The target is a bacterial type II toxin-antitoxin system toxin of the RelE/ParE family.

Target sequence: MYQLHIHKDAEKAFKKAPKRIREKAFICLKHFRDNGVKDCPYSIDTLKGKFKKFKYLEAKIGKDYRIVFRINEQDIYIRYAGTHNALGTG

Starting minibinder sequence: QKINIDMSKVRAALKVLESGKPAVVVVIESYAIPKKKRALVEEEAVMQLQKIFGPEYVVFSSGNEVVKGRSHLTFRVKRKGAKDDNQ

This is the structural model for those sequences.
């Protein structure tokens, strides 16, 4: 089992997201809690750019929606969620 | 874009962790940080705090809020391997 730590920025983003996206986010986060990233139903890539040095990953849970997270052992830190444009800013 | 880490807050947090609690929240205040730079400043602060707390602990950013024109950055500090979740 993994422990999820959800940043307030990610919580706010999920609340604003369409119902369809929130349902996919729930599936993704439940999977993370139960299995980590192993066999995740969503594609996962390394985050590029200025945040690369912090070892963040992104899960693509919609055509334009991403969950940005990192893993340290059994802890998963959900830092952001949003569309591609929204994730390009700090 | 480094913020000033108040060591009195670090020492208080260590006392809480040493008392047996698996995790503690540390709040660091600074001048208001522009929204587009906030995540970078938070992650740089995590690196600073991680060095201060040492390898026995894991530090991560948990939130931010502006109160009376100042940024209040919240971080969780957890003993490595500890479970602090009641999910």
């Amino acid at each position: 089992m993994y422990q999820l730590h959800i940043h307030k920025d990610a919580e706010k983003a999920f609340k604003k997201a369409p119902k369809r996206i929130r349902e996919k986010a729930f599936i993704c986060l439940k999977h993370f809690r139960d299995n980590g990233v192993k066999d995740c139903p969503y594609s996962i890539d390394t985050l590029k750019g200025k945040f690369k040095k912090f070892k963040y990953l992104e899960a693509k849970i919609g055509k334009d929606y991403r969950i940005v997270f990192r893993i340290n052992e059994q802890d998963i830190y959900i830092r952001y969620a949003g569309t591609h444009n929204a994730l390009g800013t700090g | 874009q480094k913020i000033n880490i108040d060591m009195s807050k670090v020492r208080a947090a260590l006392k809480v962790l040493e008392s047996g609690k698996p995790a503690v929240v540390v709040v660091i205040e600074s001048y208001a940080i522009p929204k587009k730079k906030r995540a970078l400043v938070e992650e740089e602060a995590v690196m600073q705090l991680q060095k201060i707390f040492g390898p026995e602990y894991v530090v991560f950013s948990s939130g931010n809020e502006v109160v009376k024109g100042r940024s209040h950055l919240t971080f969780r500090v957890k003993r490595k391997g500890a479970k602090d979740d009641n999910q």

All structures and binding effects described here are computed, not measured in a laboratory.

What happens when the binder's Leu40, a helix residue resting against target Phe54, becomes Phe? Affinity is expected to stay about the same, so the starting sequence remains the working design. The ring reaches target Lys50, Phe51 and Lys53 as well as Phe54, but touching more residues brings no evident gain.

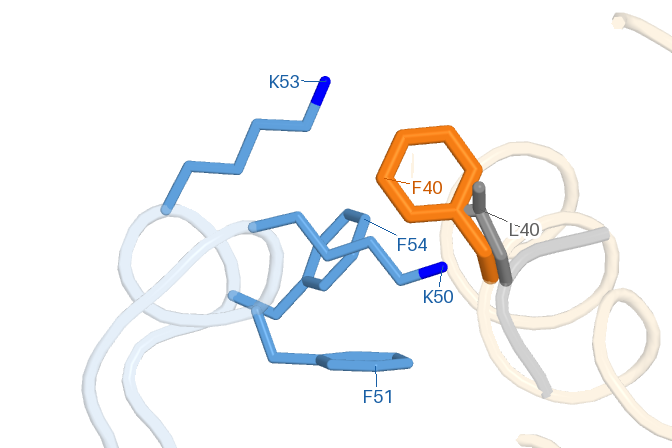
Leu40 to Phe near target Lys50, Phe51, Lys53 and Phe54, with the old side chain gray, the new one orange and target residues blue. In every panel, a dashed line is a polar contact in that particular model; the text counts only contacts that most of the models share.

What about Lys36 to Glu in the same binder helix, where the lysine forms a backbone hydrogen bond with target Gly90? No real change in affinity is expected, and the edit is dropped. Glu36 has no steady target contact, which suggests that the bond contributes little.

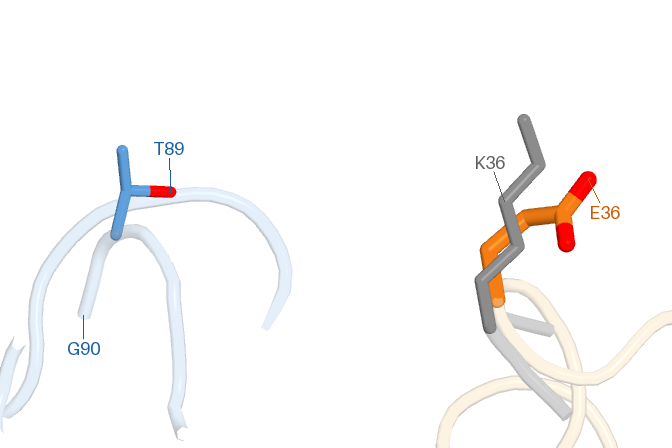
Lys36 to Glu beside target Thr89 and Gly90.

Binder Ala39, also on this helix, touches target Phe51, Tyr80 and Gly90, so what does Ala39 to Phe do? It is expected to enhance affinity and joins the working design. Phe39 packs against target Lys50, Phe51, Phe54, Tyr56, Arg79 and Tyr80. A large ring probably fills this aromatic patch as a methyl group cannot. Elsewhere, binder Glu42 is no longer close to the like-charged target Asp9, and binder Val59 loses a backbone hydrogen bond to target Arg70.

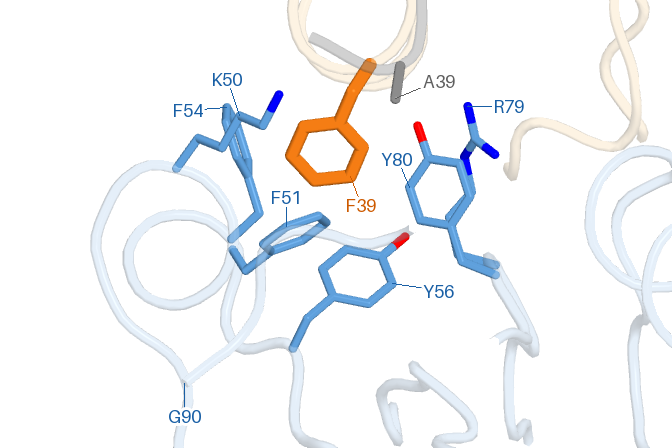
Ala39 to Phe among target Lys50, Phe51, Phe54, Tyr56, Arg79 and Tyr80.

How does the binder fare with Glu43 to Tyr and Gly63 to Glu together? Glu43 lies against target Phe54 and Tyr56 and hydrogen-bonds to the latter, while Gly63, in a strand, makes a backbone hydrogen bond to target His7. The pair is expected to reduce affinity greatly and is discarded. No reliable bound arrangement emerges. Added bulk could crowd either site, but the two effects cannot be separated.

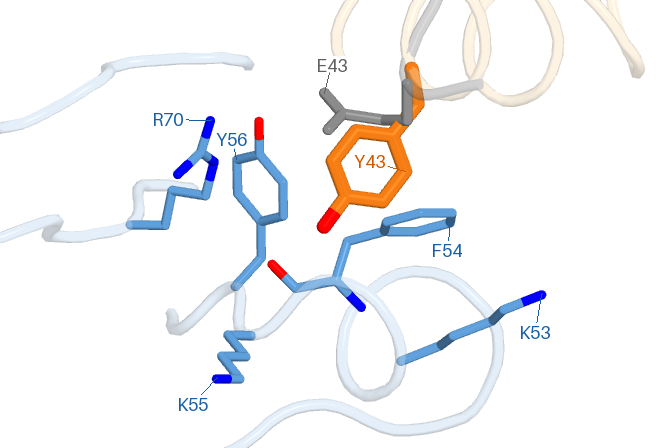
Glu43 to Tyr near target Phe54 and Tyr56, with the variant laid onto the earlier design's pose.

Binder Met47, farther along the helix, leans on target Phe54, so what comes of Met47 to Phe? Expected affinity hardly moves, and Met47 stays. The new ring finds no lasting contact, so this position seems to be a minor one.

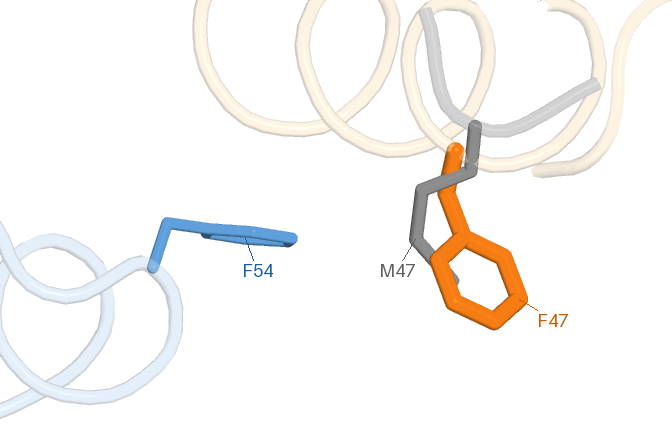
Met47 to Phe beside target Phe54.

Does Gln87 to Lys matter at the binder's tail, where the glutamine has no steady target contact? It is expected to leave affinity unchanged and is not kept. The lysine also stays clear, probably too far away for its charge to count.

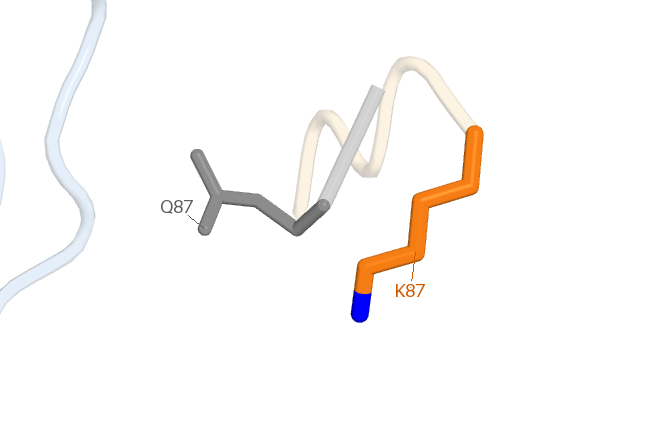
Gln87 to Lys, with the old binder laid onto the new pose and no target residue close enough to draw.

What follows from Phe60 to Tyr, on a binder strand where the ring sits against target His5 and Tyr77? This step is expected to enhance affinity, and Tyr60 enters the working design. It keeps both packing contacts and adds a hydrogen bond to His5. The likely benefit is a hydroxyl that finds a polar partner without disturbing the ring's fit.

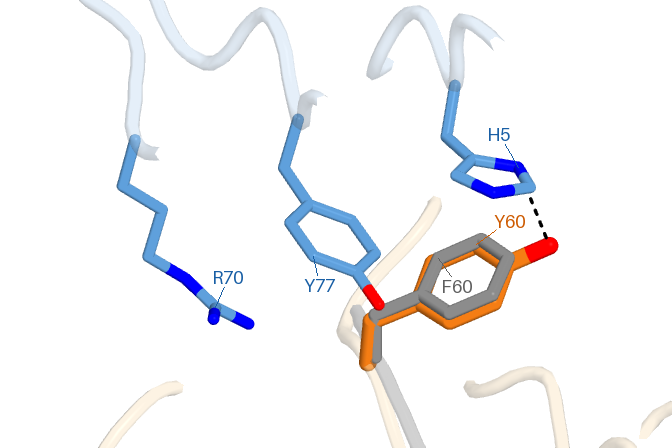
Phe60 to Tyr near target His5, Arg70 and Tyr77.

What if binder Phe39, seated in the target's aromatic patch, becomes Asp while Gln87, which at most grazes target Gln3, becomes Thr? A large reduction in affinity is expected, and neither edit is kept. Asp39 forms a salt bridge with target Lys50 but packs only against Phe51, while Thr87 remains peripheral. The binder's hydrogen bonds from Ser61 to target His7 and from Asn64 to target Asp9 also disappear. Losing the ring is the likelier cause, though this step does not isolate it.

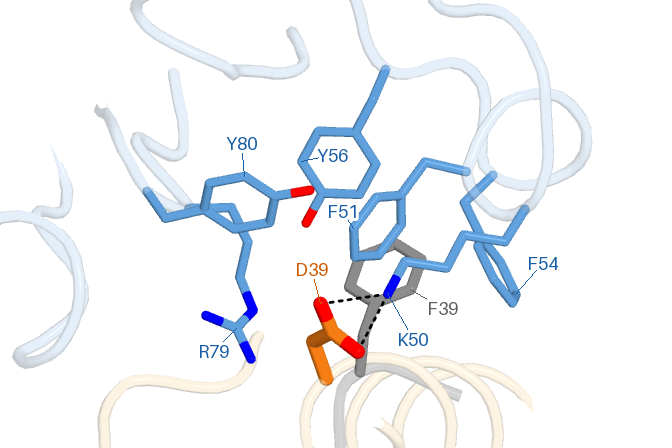
Phe39 to Asp amid target Lys50, Phe51, Phe54, Tyr56, Arg79 and Tyr80.

How does Phe39 to Leu play out in that patch, paired with Asp84 to His at a binder loop position that only brushes target Gln3? Together they are expected to reduce affinity, so the working design stands. Leu39 retains target Lys50, Phe51, Tyr56 and Arg79 but misses Phe54 and Tyr80, and binder Glu42 loses its hydrogen bond to target His7. His84 still only brushes Gln3. Leucine may be too small for the patch, although the second edit could contribute.

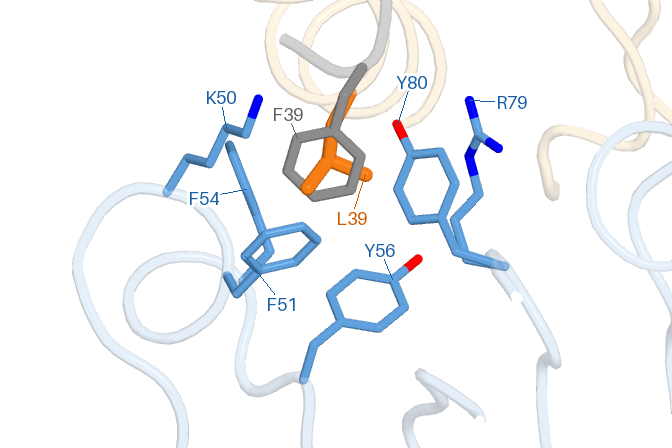
Phe39 to Leu near target Lys50, Phe51, Phe54, Tyr56, Arg79 and Tyr80.

And what of Phe39 to Glu with Met47 to Gln, replacing two binder residues that both touch target Phe54? Affinity is expected to fall sharply, and the variant is set aside. The binder cannot be placed on the target with confidence. Polar groups plausibly suit this aromatic surface poorly, but each edit's share is unknown.

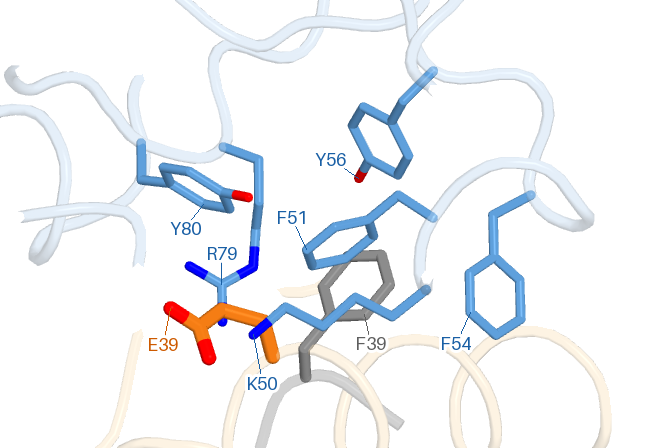
Phe39 to Glu with target Lys50, Phe51, Phe54, Tyr56, Arg79 and Tyr80.

What does Phe39 to Ala do alone, at the binder position that spans the aromatic patch? The reversal is expected to reduce affinity, so Phe39 stays. Alanine reaches only target Phe51 and Tyr80, and binder Glu42 again lies near the like-charged target Asp9. This single edit supports the view that the ring's broad coverage matters.

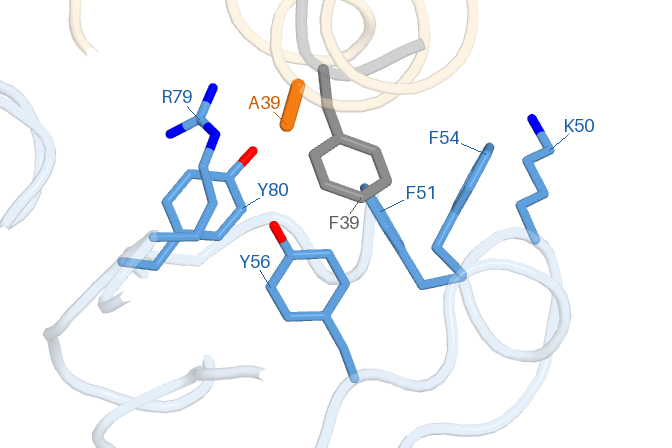
Phe39 to Ala facing target Lys50, Phe51, Phe54, Tyr56, Arg79 and Tyr80.

Binder Glu42 hydrogen-bonds to target His7 and forms a salt bridge with target Arg79, so how does Glu42 to Phe fare? It is expected to reduce affinity substantially and is not carried forward. Phe42 merely skims Arg79, and binder Phe39 slips away from target Lys50 and Tyr80. Binder Glu43 picks up a salt bridge with Arg79, apparently without compensating. A ring probably cannot replace a carboxylate between these polar partners.

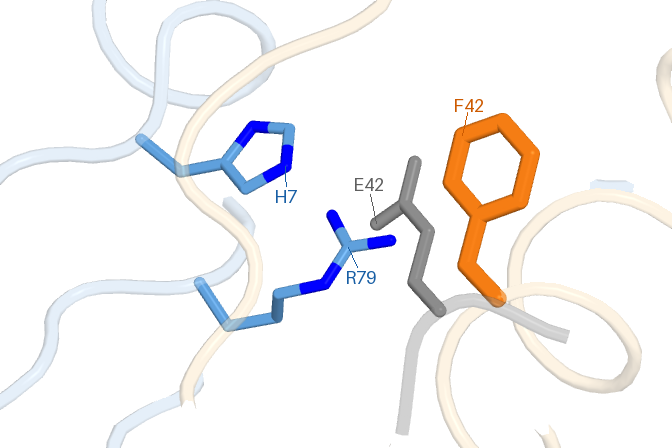
Glu42 to Phe beside target His7 and Arg79.

What results from Gln48 to Arg together with Ser61 to Ala? In the binder, helical Gln48 has no steady target contact, while Ser61, on a strand, hydrogen-bonds to target His7. The combination is expected to enhance affinity, and both edits join the working design. Arg48 makes no steady contact either, Ala61 scarcely reaches His7, and binder Glu44 loses a salt bridge with target Lys53. The contacts do not explain the gain.

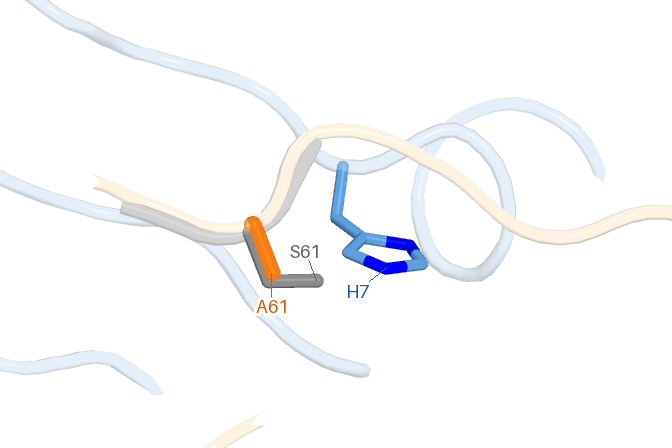
Ser61 to Ala beside target His7.

Does Lys68 to Asn make a difference in a binder loop that has no steady target contact at this position? Essentially the same affinity is expected, and Lys68 remains. The asparagine is likewise out of reach, consistent with a position outside the interface.

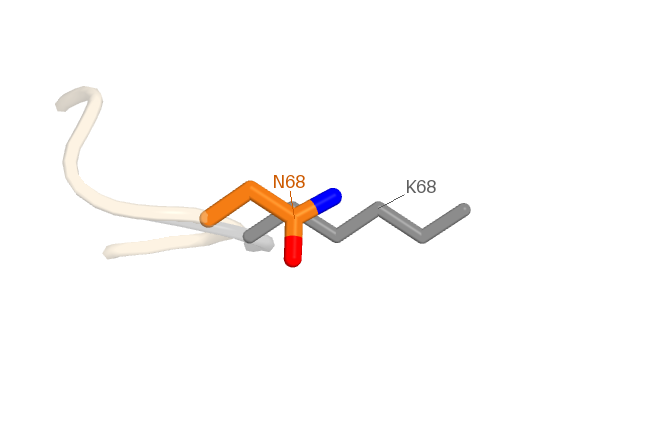
Lys68 to Asn, with no target residue close enough to draw.

What happens with Ala61 to Ser, where the binder's alanine lightly touches target His7? Affinity is expected to hold steady, so the working design keeps Ala61. Serine restores the hydrogen bond to His7 without evident benefit. This points to Arg48 as the likelier source of the earlier gain, by a route the contacts do not reveal.

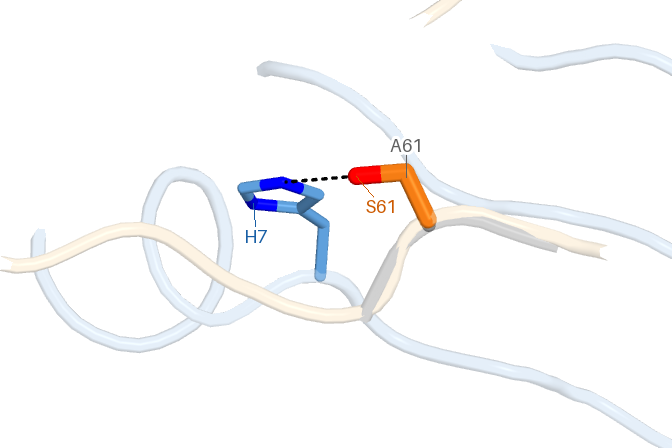
Ala61 to Ser next to target His7.

Binder Lys78, on another strand, forms a salt bridge with target Asp75 and a hydrogen bond with target Gln3, so what does Lys78 to Asn bring? The edit is expected to reduce affinity and is dropped. Asn78 loses both interactions and only grazes target His5. It probably lacks the reach and positive charge this site favors.

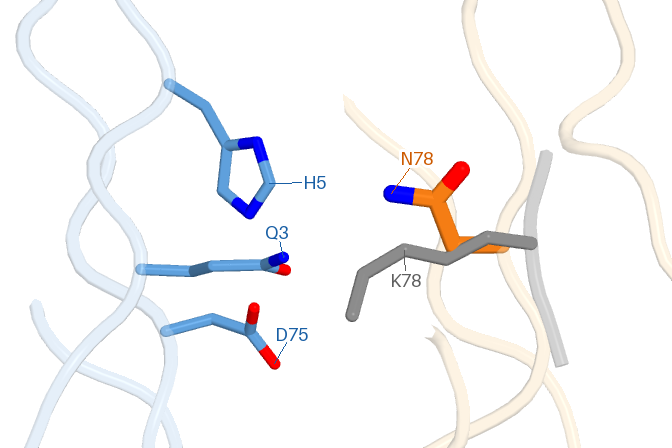
Lys78 to Asn near target Gln3, His5 and Asp75.

How about Gln87 to Asp, at the binder's tail and without a steady target partner? No appreciable shift in affinity is expected, and Gln87 stays. Aspartate finds no partner either, so the tail seems indifferent to either charge.

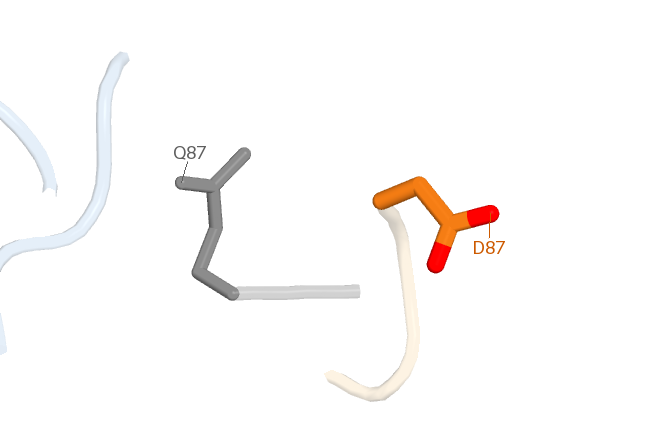
Gln87 to Asp, with the old binder laid onto the new pose and no target residue near enough to draw.

What is the effect of Val16 to Ile with Gly63 to Ser? Val16, in the binder's first helix, has no steady target contact, while the Gly63 backbone hydrogen-bonds to target His7. The pair is expected to leave affinity much as it is, and neither is adopted. Ile16 stays away from the target, and Ser63 trades the His7 bond for packing against target Lys8. Binder Asn64 also loses its bond to target Asp9. A small side chain appears tolerable at position 63.

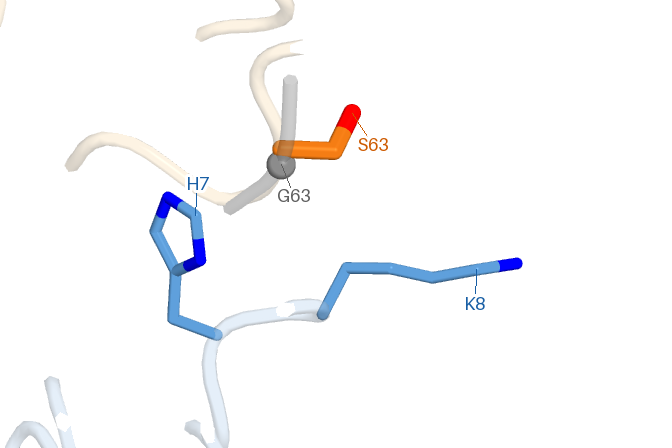
Gly63 to Ser near target His7 and Lys8.

What does Glu42 to Tyr do to the binder residue that links target His7 and Arg79? It is expected to reduce affinity greatly, and Glu42 is retained. Tyr42 makes only glancing contact with both, and binder Phe39 and Leu40 lose touch with target Lys50. As with phenylalanine, lost charge and added bulk are the likely causes, and the hydroxyl offers no rescue.

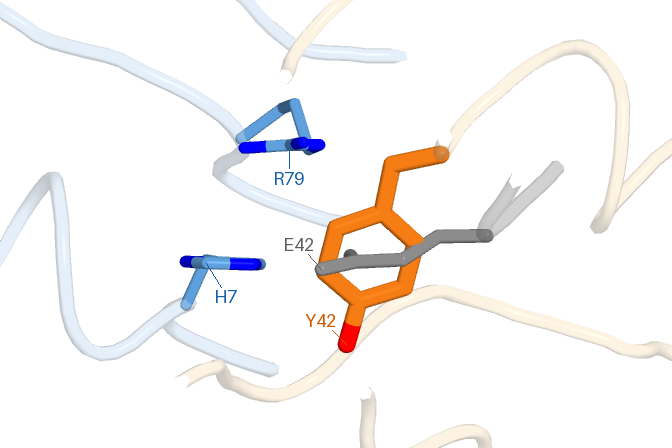
Glu42 to Tyr beside target His7 and Arg79.

The best design overall carries Ala39 to Phe, Gln48 to Arg, Phe60 to Tyr and Ser61 to Ala. Together they are expected to enhance affinity greatly over the start, with a confidently modelled interface.

Final sequence: QKINIDMSKVRAALKVLESGKPAVVVVIESYAIPKKKRFLVEEEAVMRLQKIFGPEYVVYASGNEVVKGRSHLTFRVKRKGAKDDNQ

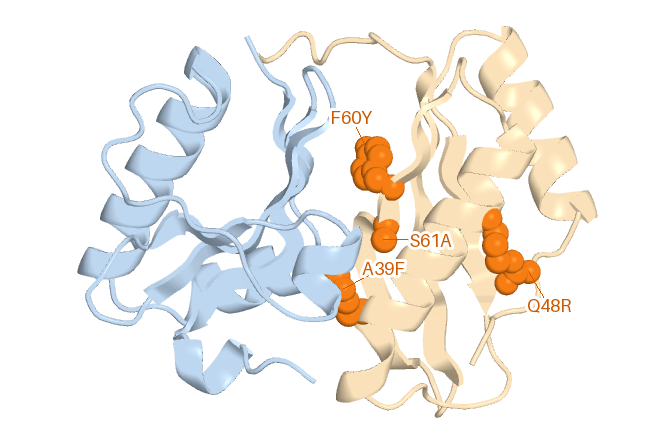
The final complex, with the target pale blue, the binder pale orange and side chains that differ from the start as orange spheres.

For this target, the predictions favor a large aromatic ring at binder position 39, covering the patch formed by target Phe51, Phe54, Tyr56 and Tyr80. They favor glutamate at binder 42 for target His7 and Arg79, tyrosine at 60 for target His5 and Tyr77, and lysine at 78 for target Asp75 and Gln3. Binder Arg48 is worth keeping, though its role is unexplained, and either alanine or serine serves at 61. Binder Glu43 against target Tyr56, and the backbone bonds from binder Ser62 and Gly63 to target Lys8 and His7, also belong to the modelled interface, though their separate value is not established.

The predictions argue against rings at binder 42, a short neutral residue at 78, and combining Tyr43 with Glu63. Smaller or acidic residues at 39 also look unfavorable, although only alanine is tried alone. Rings at 40 or 47 and charge changes at 36, 68 or 87 offer no expected gain.